Mutating a minibinder against an NADPH-dependent FMN reductase-like protein

The target is an NADPH-dependent FMN reductase-like domain-containing protein from the Terrabacteria group, possibly just one domain of it.

Target sequence: MQLLLISGSLRAGSSNAAVLATAAALAPEGVTTTTYDGMAGLPHFNPDDDRDPLPGPVAELRAAIGAASAVLFCTPEYAGALPGSFKNLLDWTIGGGEMYQKPVAWINASSVAAPTGGAGAHDSLRSVLTYAGTKIVEDACARVPVVRAAVEDGLVTDPEIRARIAEAVTALRDFA

The starting binder has 64 residues and three helices: QSLEEKRKEAMRDLKLLKELIFEYRENKGDPAKQKELKKEIKKVEKRLRENGFNVDFIYHVYFN

Predicted starting complex, target first:
């Protein structure tokens, strides 16, 4: 199983990136991970540009999704919604078809101090993934609060949080 | 037919649908060509719907 990891955050040292790096480190036997790193380079979505030749970064995004057996997202909540850069990435996935029936899940790592616990962002993510025709793997979707102190050298260190992250990856593998 | 084969068919039909919509819009002054293109668009939409794709959502994004 080839698992694509996509962070909704552009911030250096993001807890979302740390959750996904931890998922990669804890990947069970039979799971190979790839971390997507092209989000900052995506052009603003314009439907008129969704034709050949595609913008290079868009072609790379779609190729990465197409090669993946499943996708795992981890996104912060900005202004009660998805980050603008992450929503832009998702907009580019609509017209390609690579997400059609693709197994997907998310880990909501919003801290316990977050005003909505990340609910607004994840309600929006569910709506987008439904419109894209994905297969949302509900048993792999998790709410796993991560505070900054739980991250060291870009990885989550708390054993219980690590176990919850590993369970999500295993649920995606077992779904396939 | 596997899920991967169904996805590849959907990807091909989505690309074709977008191309037909762009060509339709580019032929605003040619009603006969637009009529032909509309027939082809409907055929592609039918295939996508039969495969469970939400065609009305996609059409709205690219046509408007």
């Amino acid at each position: 199983m080839q698992l694509l990891l996509i962070s909704g955050s552009l911030r250096a040292g993001s807890s979302n990136a740390a959750v996904l790096a931890t998922a990669a480190a804890l990947a069970p036997e039979g799971v190979t991970t790839t971390t997507y790193d092209g989000m900052a380079g995506l052009p603003h979505f314009n439907p008129d540009d969704d034709r050949d030749p595609l913008p290079g970064p868009v072609a790379e995004l779609r190729a990465a999704i197409g090669a993946a057996s499943a996708v795992l997202f981890c996104t912060p909540e900005y202004a009660g919604a998805l980050p603008g850069s992450f929503k832009n990435l998702l907009d580019w996935t609509i017209g390609g078809g690579e997400m059609y029936q693709k197994p997907v899940a998310w880990i909501n790592a919003s801290s316990v101090a977050a005003p909505t616990g990340g609910a607004g962002a994840h309600d929006s993510l569910r709506s987008v993934l439904t419109y894209a025709g994905t297969k949302i793997v509900e048993d792999a979707c998790a709410r796993v609060p991560v505070v900054r102190a739980a991250v060291e050298d870009g990885l989550v260190t708390d054993p219980e949080i690590r176990a919850r992250i590993a369970e999500a990856v295993t649920a995606l593998r077992d779904f396939a | 037919q596997s899920l991967e084969e169904k996805r590849k068919e959907a990807m091909r039909d989505l690309k074709l649908l977008k191309e037909l919509i762009f060509e339709y819009r580019e032929n605003k002054g040619d009603p006969a060509k637009q009529k032909e293109l509309k027939k082809e668009i409907k055929k592609v939409e039918k295939r996508l719907r039969e495969n469970g794709f939400n065609v009305d959502f996609i059409y709205h994004v690219y046509f408007n």

The target site includes a charged stretch (D48, D50, R51, D52), a glycine-rich loop (G95 to G97, followed by E98, Y100 and Q101), and the nonpolar side chains of F45, P47, I94 and Y131. All structures and binding effects here are computed, not measured, and may be mistaken. Mutations are always in the binder, and each mutant is compared with the baseline, the best design up to that point.

Mutant 1. F to M at position 57 replaces a ring in helix 3 that rests on target I94 and Y131. The mutation is predicted to be advantageous and enters the baseline. M57 keeps only the Y131 contact, but binder N51 and G52 gain hydrogen bonds to target Y100, and binder L3 reaches target K135. A flexible side chain may let the binder settle more closely elsewhere.

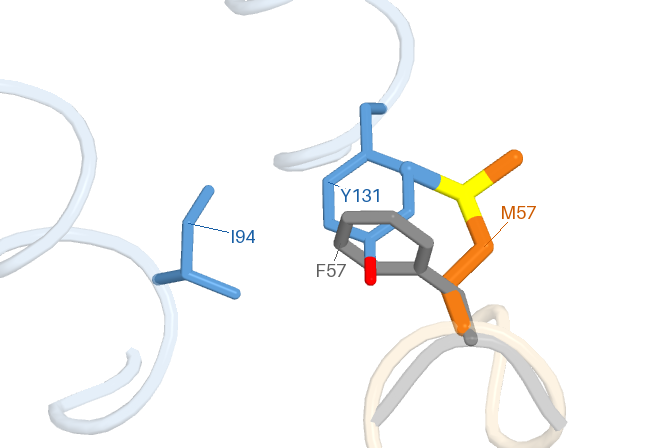
F to M at position 57 near target I94 and Y131, with the old side chain gray, the new one orange and target residues blue. The close-ups each come from a single predicted structure, whose polar contacts are dashed; a bond that most other predictions lack is treated as absent in the text.

Mutant 2. L to V at position 3 and E to D at position 26 shorten two helix 1 residues. L3 touches target Q101 and K135, while E26 forms a salt bridge with target R51. Predicted binding is about the same, so the baseline stays. V3 retains Q101, D26 retains the salt bridge, and binder N54 gains a hydrogen bond to the target Y131 backbone. Keeping the main contacts probably explains the even result.

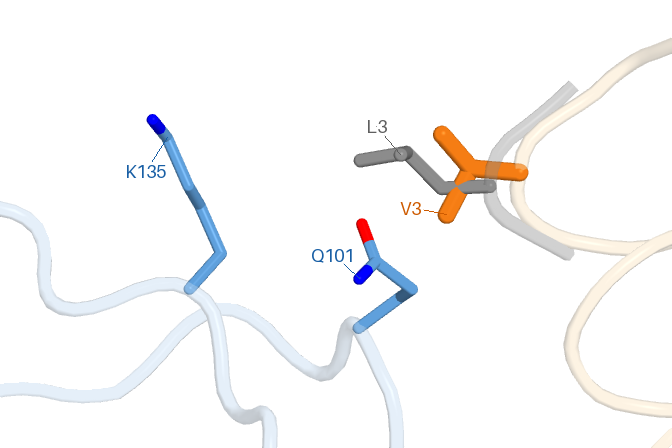
L to V at position 3, with target Q101 and K135.

Mutant 3. L to V at position 14 trims a helix 1 side chain lying against target G95 and G96. It is predicted to be tolerated, without displacing the baseline. V14 touches just G95, and the N54 hydrogen bond appears again. Either aliphatic residue seems able to cover this patch of backbone.

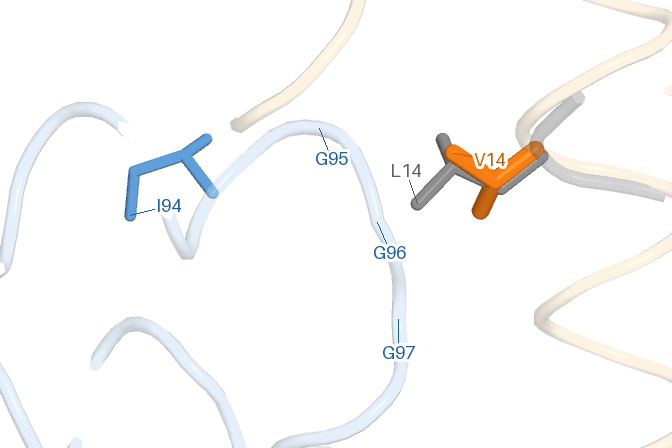
L to V at position 14, with target I94 and G95 to G97.

Mutant 4. This combines R to A at position 7, K to E at position 18 and F to Q at position 53. R7 lies along target E98, Y100 and K102 and hydrogen-bonds to the backbone of Y100 and Q101. K18 pairs with target D50 and bonds to the G95 backbone, while F53 contacts target Y100. The mutant is expected to be a far weaker binder and is dropped. It cannot be placed reliably on the target, so its contacts are unknown. Lost hydrogen bonds and an acid facing D50 are plausible causes, but cannot be separated.

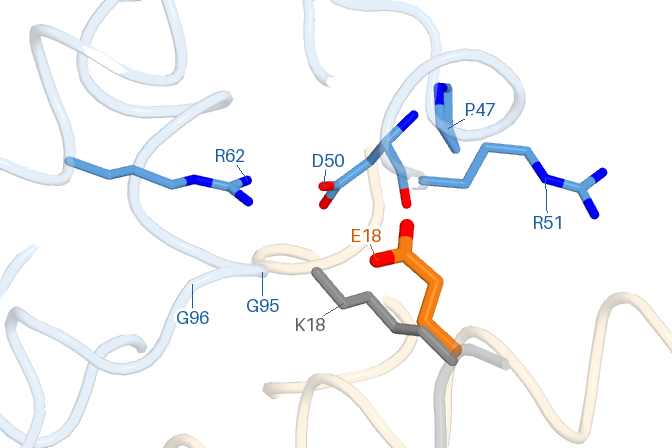
K to E at position 18, overlaid on the earlier design's pose, with target P47, D50, R51, R62, G95 and G96.

Mutant 5. M to Y at position 11 alters the residue covering target G97 and E98, and K to L at position 18 alters the partner of target D50 and G95. The modelled interaction gets much weaker, and neither is kept. Y11 touches only E98. L18 still meets G95, but has no salt bridge or hydrogen bond, and binder R7 loses its bond to the target Y100 backbone. Both mutants lacking K18 fare badly, suggesting that its amine matters, though neither changes it alone.

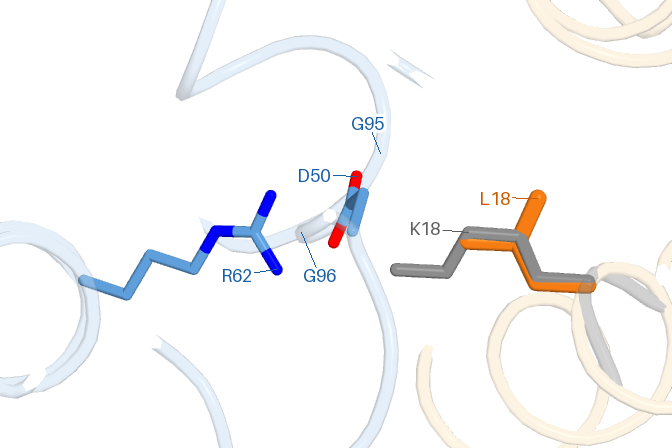
K to L at position 18, with target D50, R62, G95 and G96.

Mutant 6. M to I at position 11, over target G97 and E98, comes with N to L at position 51, a helix 2 residue that hydrogen-bonds to target Y100. Predicted binding is stronger, and both join the baseline. I11 holds the same contacts, while L51 keeps the backbone hydrogen bond and trades the other for packing against Y100. Binder Y62 gains target F45, although a few contacts elsewhere lapse. Better nonpolar packing may be responsible, with neither mutation singled out.

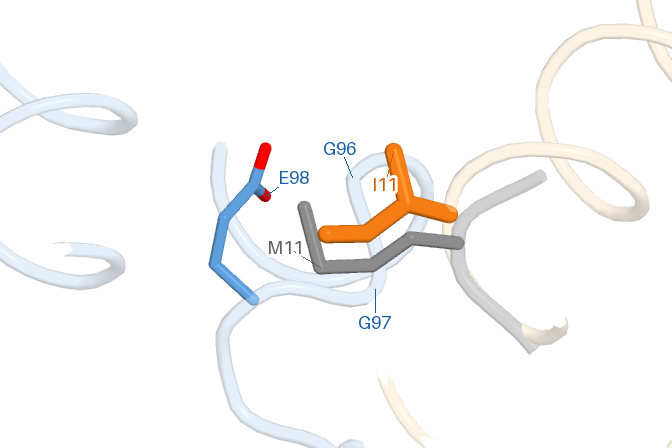
M to I at position 11, with target G96, G97 and E98.

Mutant 7. The mutations are K to H at position 6, F to E at position 22 and E to D at position 26. K6 only grazes target Y100, F22 lies across target D48, D50 and R51, and E26 pairs with R51. The combination is predicted to be severely damaging and is discarded. H6 remains marginal, and E22 takes over R51 from D26, but the ring's packing is gone, as is the salt bridge from binder R25 to target D48. D26 was tolerated in mutant 2, so the likelier cause is swapping a ring for an acid beside two target aspartates.

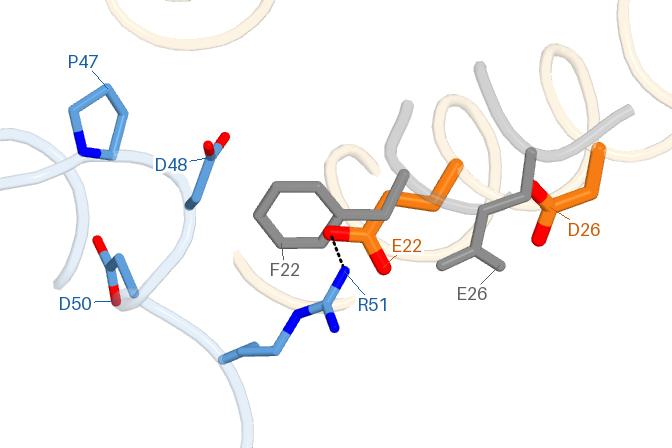
F to E at position 22 and E to D at position 26, with target P47, D48, D50 and R51.

Mutant 8. I to L at position 58 reshapes a helix 3 residue that now only brushes target I94. The modelled interaction is essentially unchanged, and the baseline stands. L58 is just as peripheral, which probably explains the indifference.

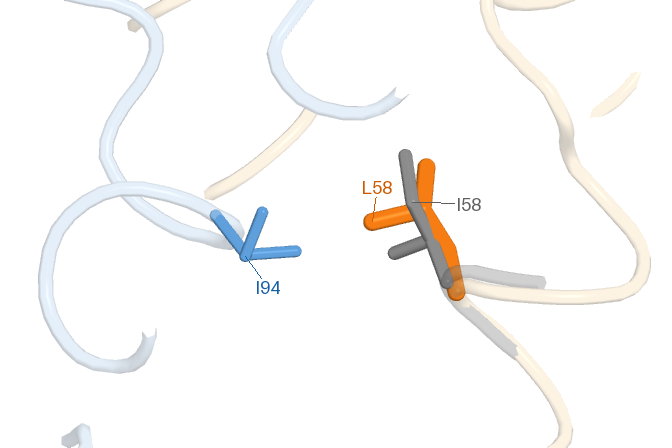
I to L at position 58, with target I94.

Mutant 9. A to V at position 10, L to V at position 14 and L to A at position 37 are made together. A10 touches target Y100, L14 touches target G95, and L37 has no lasting target contact. This mutant is expected to be a stronger binder and becomes the baseline. Both valines keep those partners. Binder K18 regains packing on G95 and M57 reaches target A132, while L51 stops packing against Y100. V14 alone was neutral earlier, so fuller coverage of Y100 by V10 is one possible reason, though an indirect effect of A37 is not excluded.

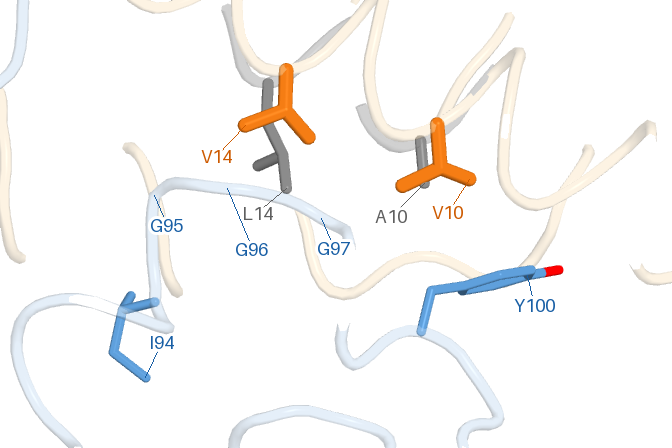
L to V at position 14 and A to V at position 10, with target I94, G95 to G97 and Y100.

Mutant 10. Helix 1 receives L to G at position 3, E to Q at position 19 and R to V at position 25. L3 rests on target Y100 and Q101, E19 sits near the like-charged target D52, and R25 pairs with target D48. Predicted binding is weaker, so the baseline is retained. None of the new residues holds a contact, and binder F22 slips off target D50. Any relief from repulsion is apparently outweighed by lost contacts or by the poor helix-forming tendency of glycine and valine.

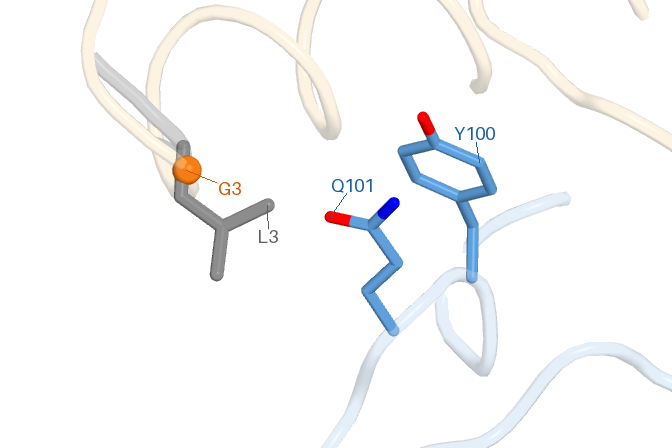
L to G at position 3, with target Y100 and Q101.

Mutant 11. V to Q at position 14 puts an amide where valine meets target G95. The mutation is predicted to be damaging and is not adopted. Q14 keeps G95 and even adds hydrogen bonds to the target G96 and G97 backbone. These may not repay the cost of stripping water from a polar side chain.

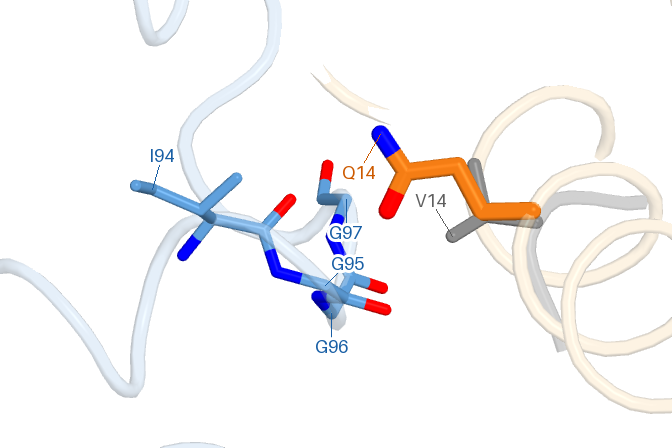
V to Q at position 14, with target I94 and G95 to G97.

Mutant 12. I to Y at position 11 enlarges the residue over target G97 and E98. The modelled interaction gets weaker, and I11 stays. Y11 loses G97, and binder R7 no longer lies against target E98 and K102. The ring probably fits the loop poorly and disturbs its neighbour, which may also account for part of mutant 5's result.

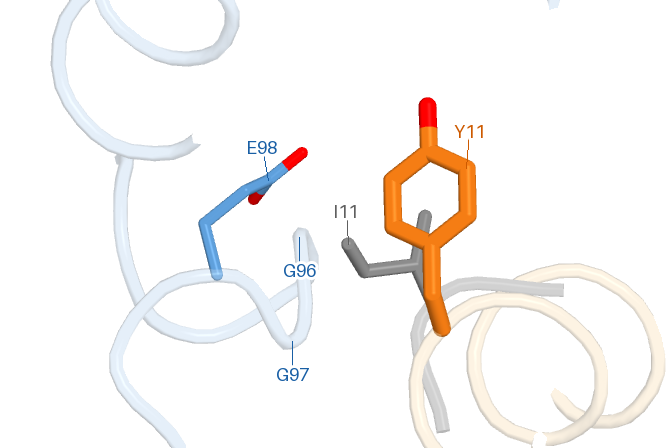
I to Y at position 11, with target G96, G97 and E98.

Mutant 13. R to L at position 25 removes the charge that pairs with target D48. It is predicted to be tolerated, and the baseline is unchanged. L25 makes no persistent contact, so this salt bridge seems dispensable, and its loss alone is unlikely to explain mutants 7 and 10.

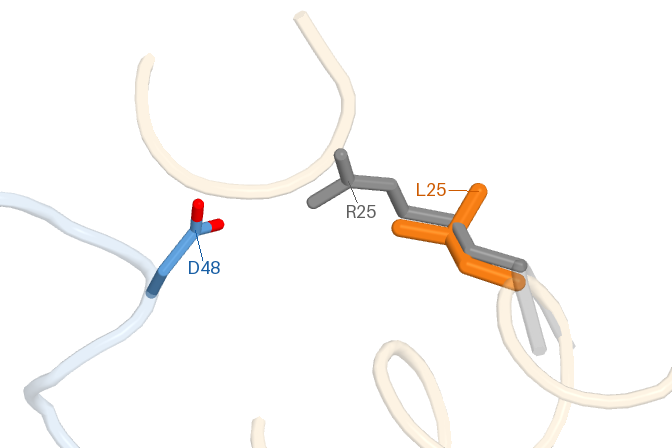
R to L at position 25, with target D48.

Mutant 14. D to N at position 56 neutralizes a helix 3 residue in only faint contact with target Y131. Predicted binding holds level, and D56 is kept. N56 is equally remote, so charge here appears to matter little.

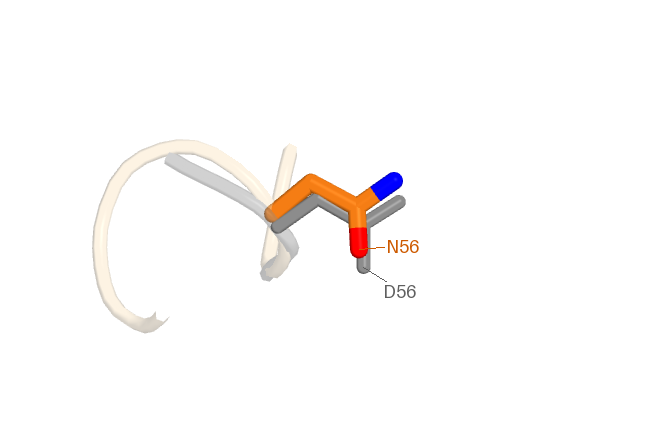
D to N at position 56, with no target residue near enough to draw.

Mutant 15. L to M at position 3, V to E at position 14 and E to F at position 26 alter the contacts with target Y100 and Q101, G95, and R51, respectively. The mutant is expected to be a weaker binder and is set aside. M3 loses Y100, E14 adds a hydrogen bond to the G97 backbone, and F26 lies against R51 without a salt bridge. Binder F22 also leaves target D50. A polar residue at 14 may again be costly, but all three mutations could contribute.

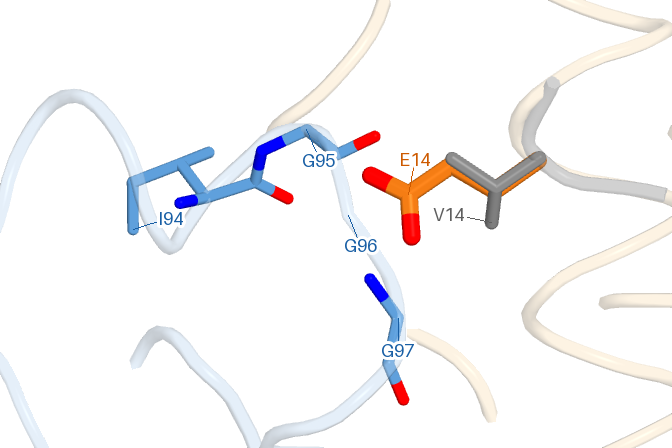
V to E at position 14, with target I94 and G95 to G97.

Mutant 16. Here I to V at position 11, V to L at position 14 and E to D at position 26 change the residues touching target G97 and E98, G95, and R51. Together they are predicted to be damaging, and none carries forward. V11 and D26 keep their partners, while L14 only skims the loop. A looser fit is possible, but L14 and D26 were acceptable earlier, and the contacts offer no clear explanation.

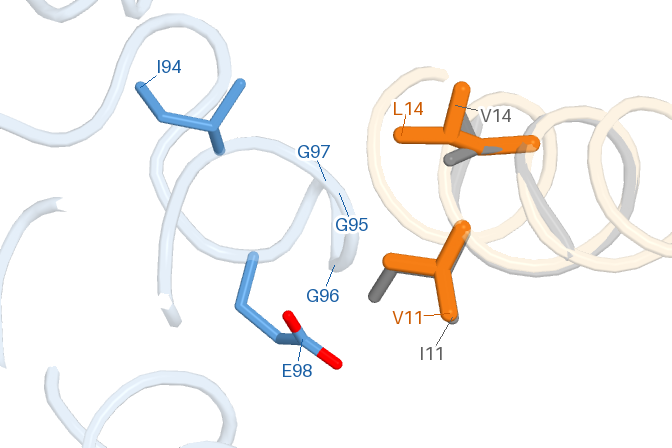
I to V at position 11 and V to L at position 14, with target I94, G95 to G97 and E98.

Mutant 17. I to R at position 11 and V to A at position 14 replace the aliphatic pair on target G95, G97 and E98. The modelled interaction gets weaker, leaving the baseline in place. R11 touches G97 and E98 but forms no salt bridge, and A14 hardly reaches the loop. Binder I58 gains target G95, while R7 loses target E98 and K102. Thinner nonpolar cover and a disturbed R7 are plausible causes.

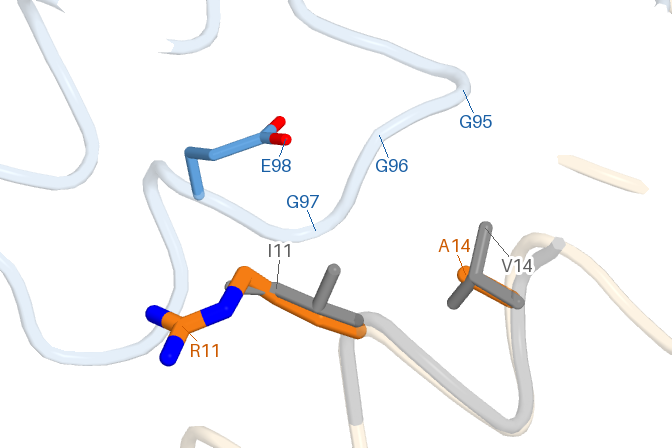
I to R at position 11 and V to A at position 14, with target G95 to G97 and E98.

The best design overall is mutant 9, which carries V10, I11, V14, A37, L51 and M57. Its interface is modelled with confidence, and its predicted binding is far stronger than that of the starting binder.

Final sequence: QSLEEKRKEVIRDVKLLKELIFEYRENKGDPAKQKEAKKEIKKVEKRLRELGFNVDMIYHVYFN

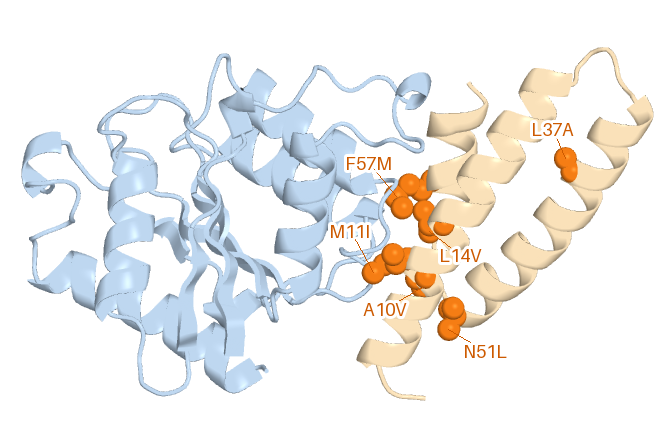
The final complex, with the target pale blue, the binder pale orange and side chains that differ from the start shown as orange spheres.

For this target, the predictions favor moderately sized aliphatic residues along the glycine-rich loop: binder I11 over target G97 and E98, V14 over G95, and V10 and L3 against Y100. They favor keeping binder R7 for its hydrogen bonds to the target backbone, K18 for target D50 and G95, and the F22 ring across target D48, D50 and R51, although these three were only changed in combination. In helix 3, M is preferred to F at position 57 beside target Y131, while binder V61 and Y62, never mutated, cover target F45, P47 and D50. Binder positions 25, 56 and 58 accept the substitutions tried. The predictions argue against a bulky ring at 11, polar residues at 14 even when they add hydrogen bonds, loss of the positive charge at 18, and an acid at 22.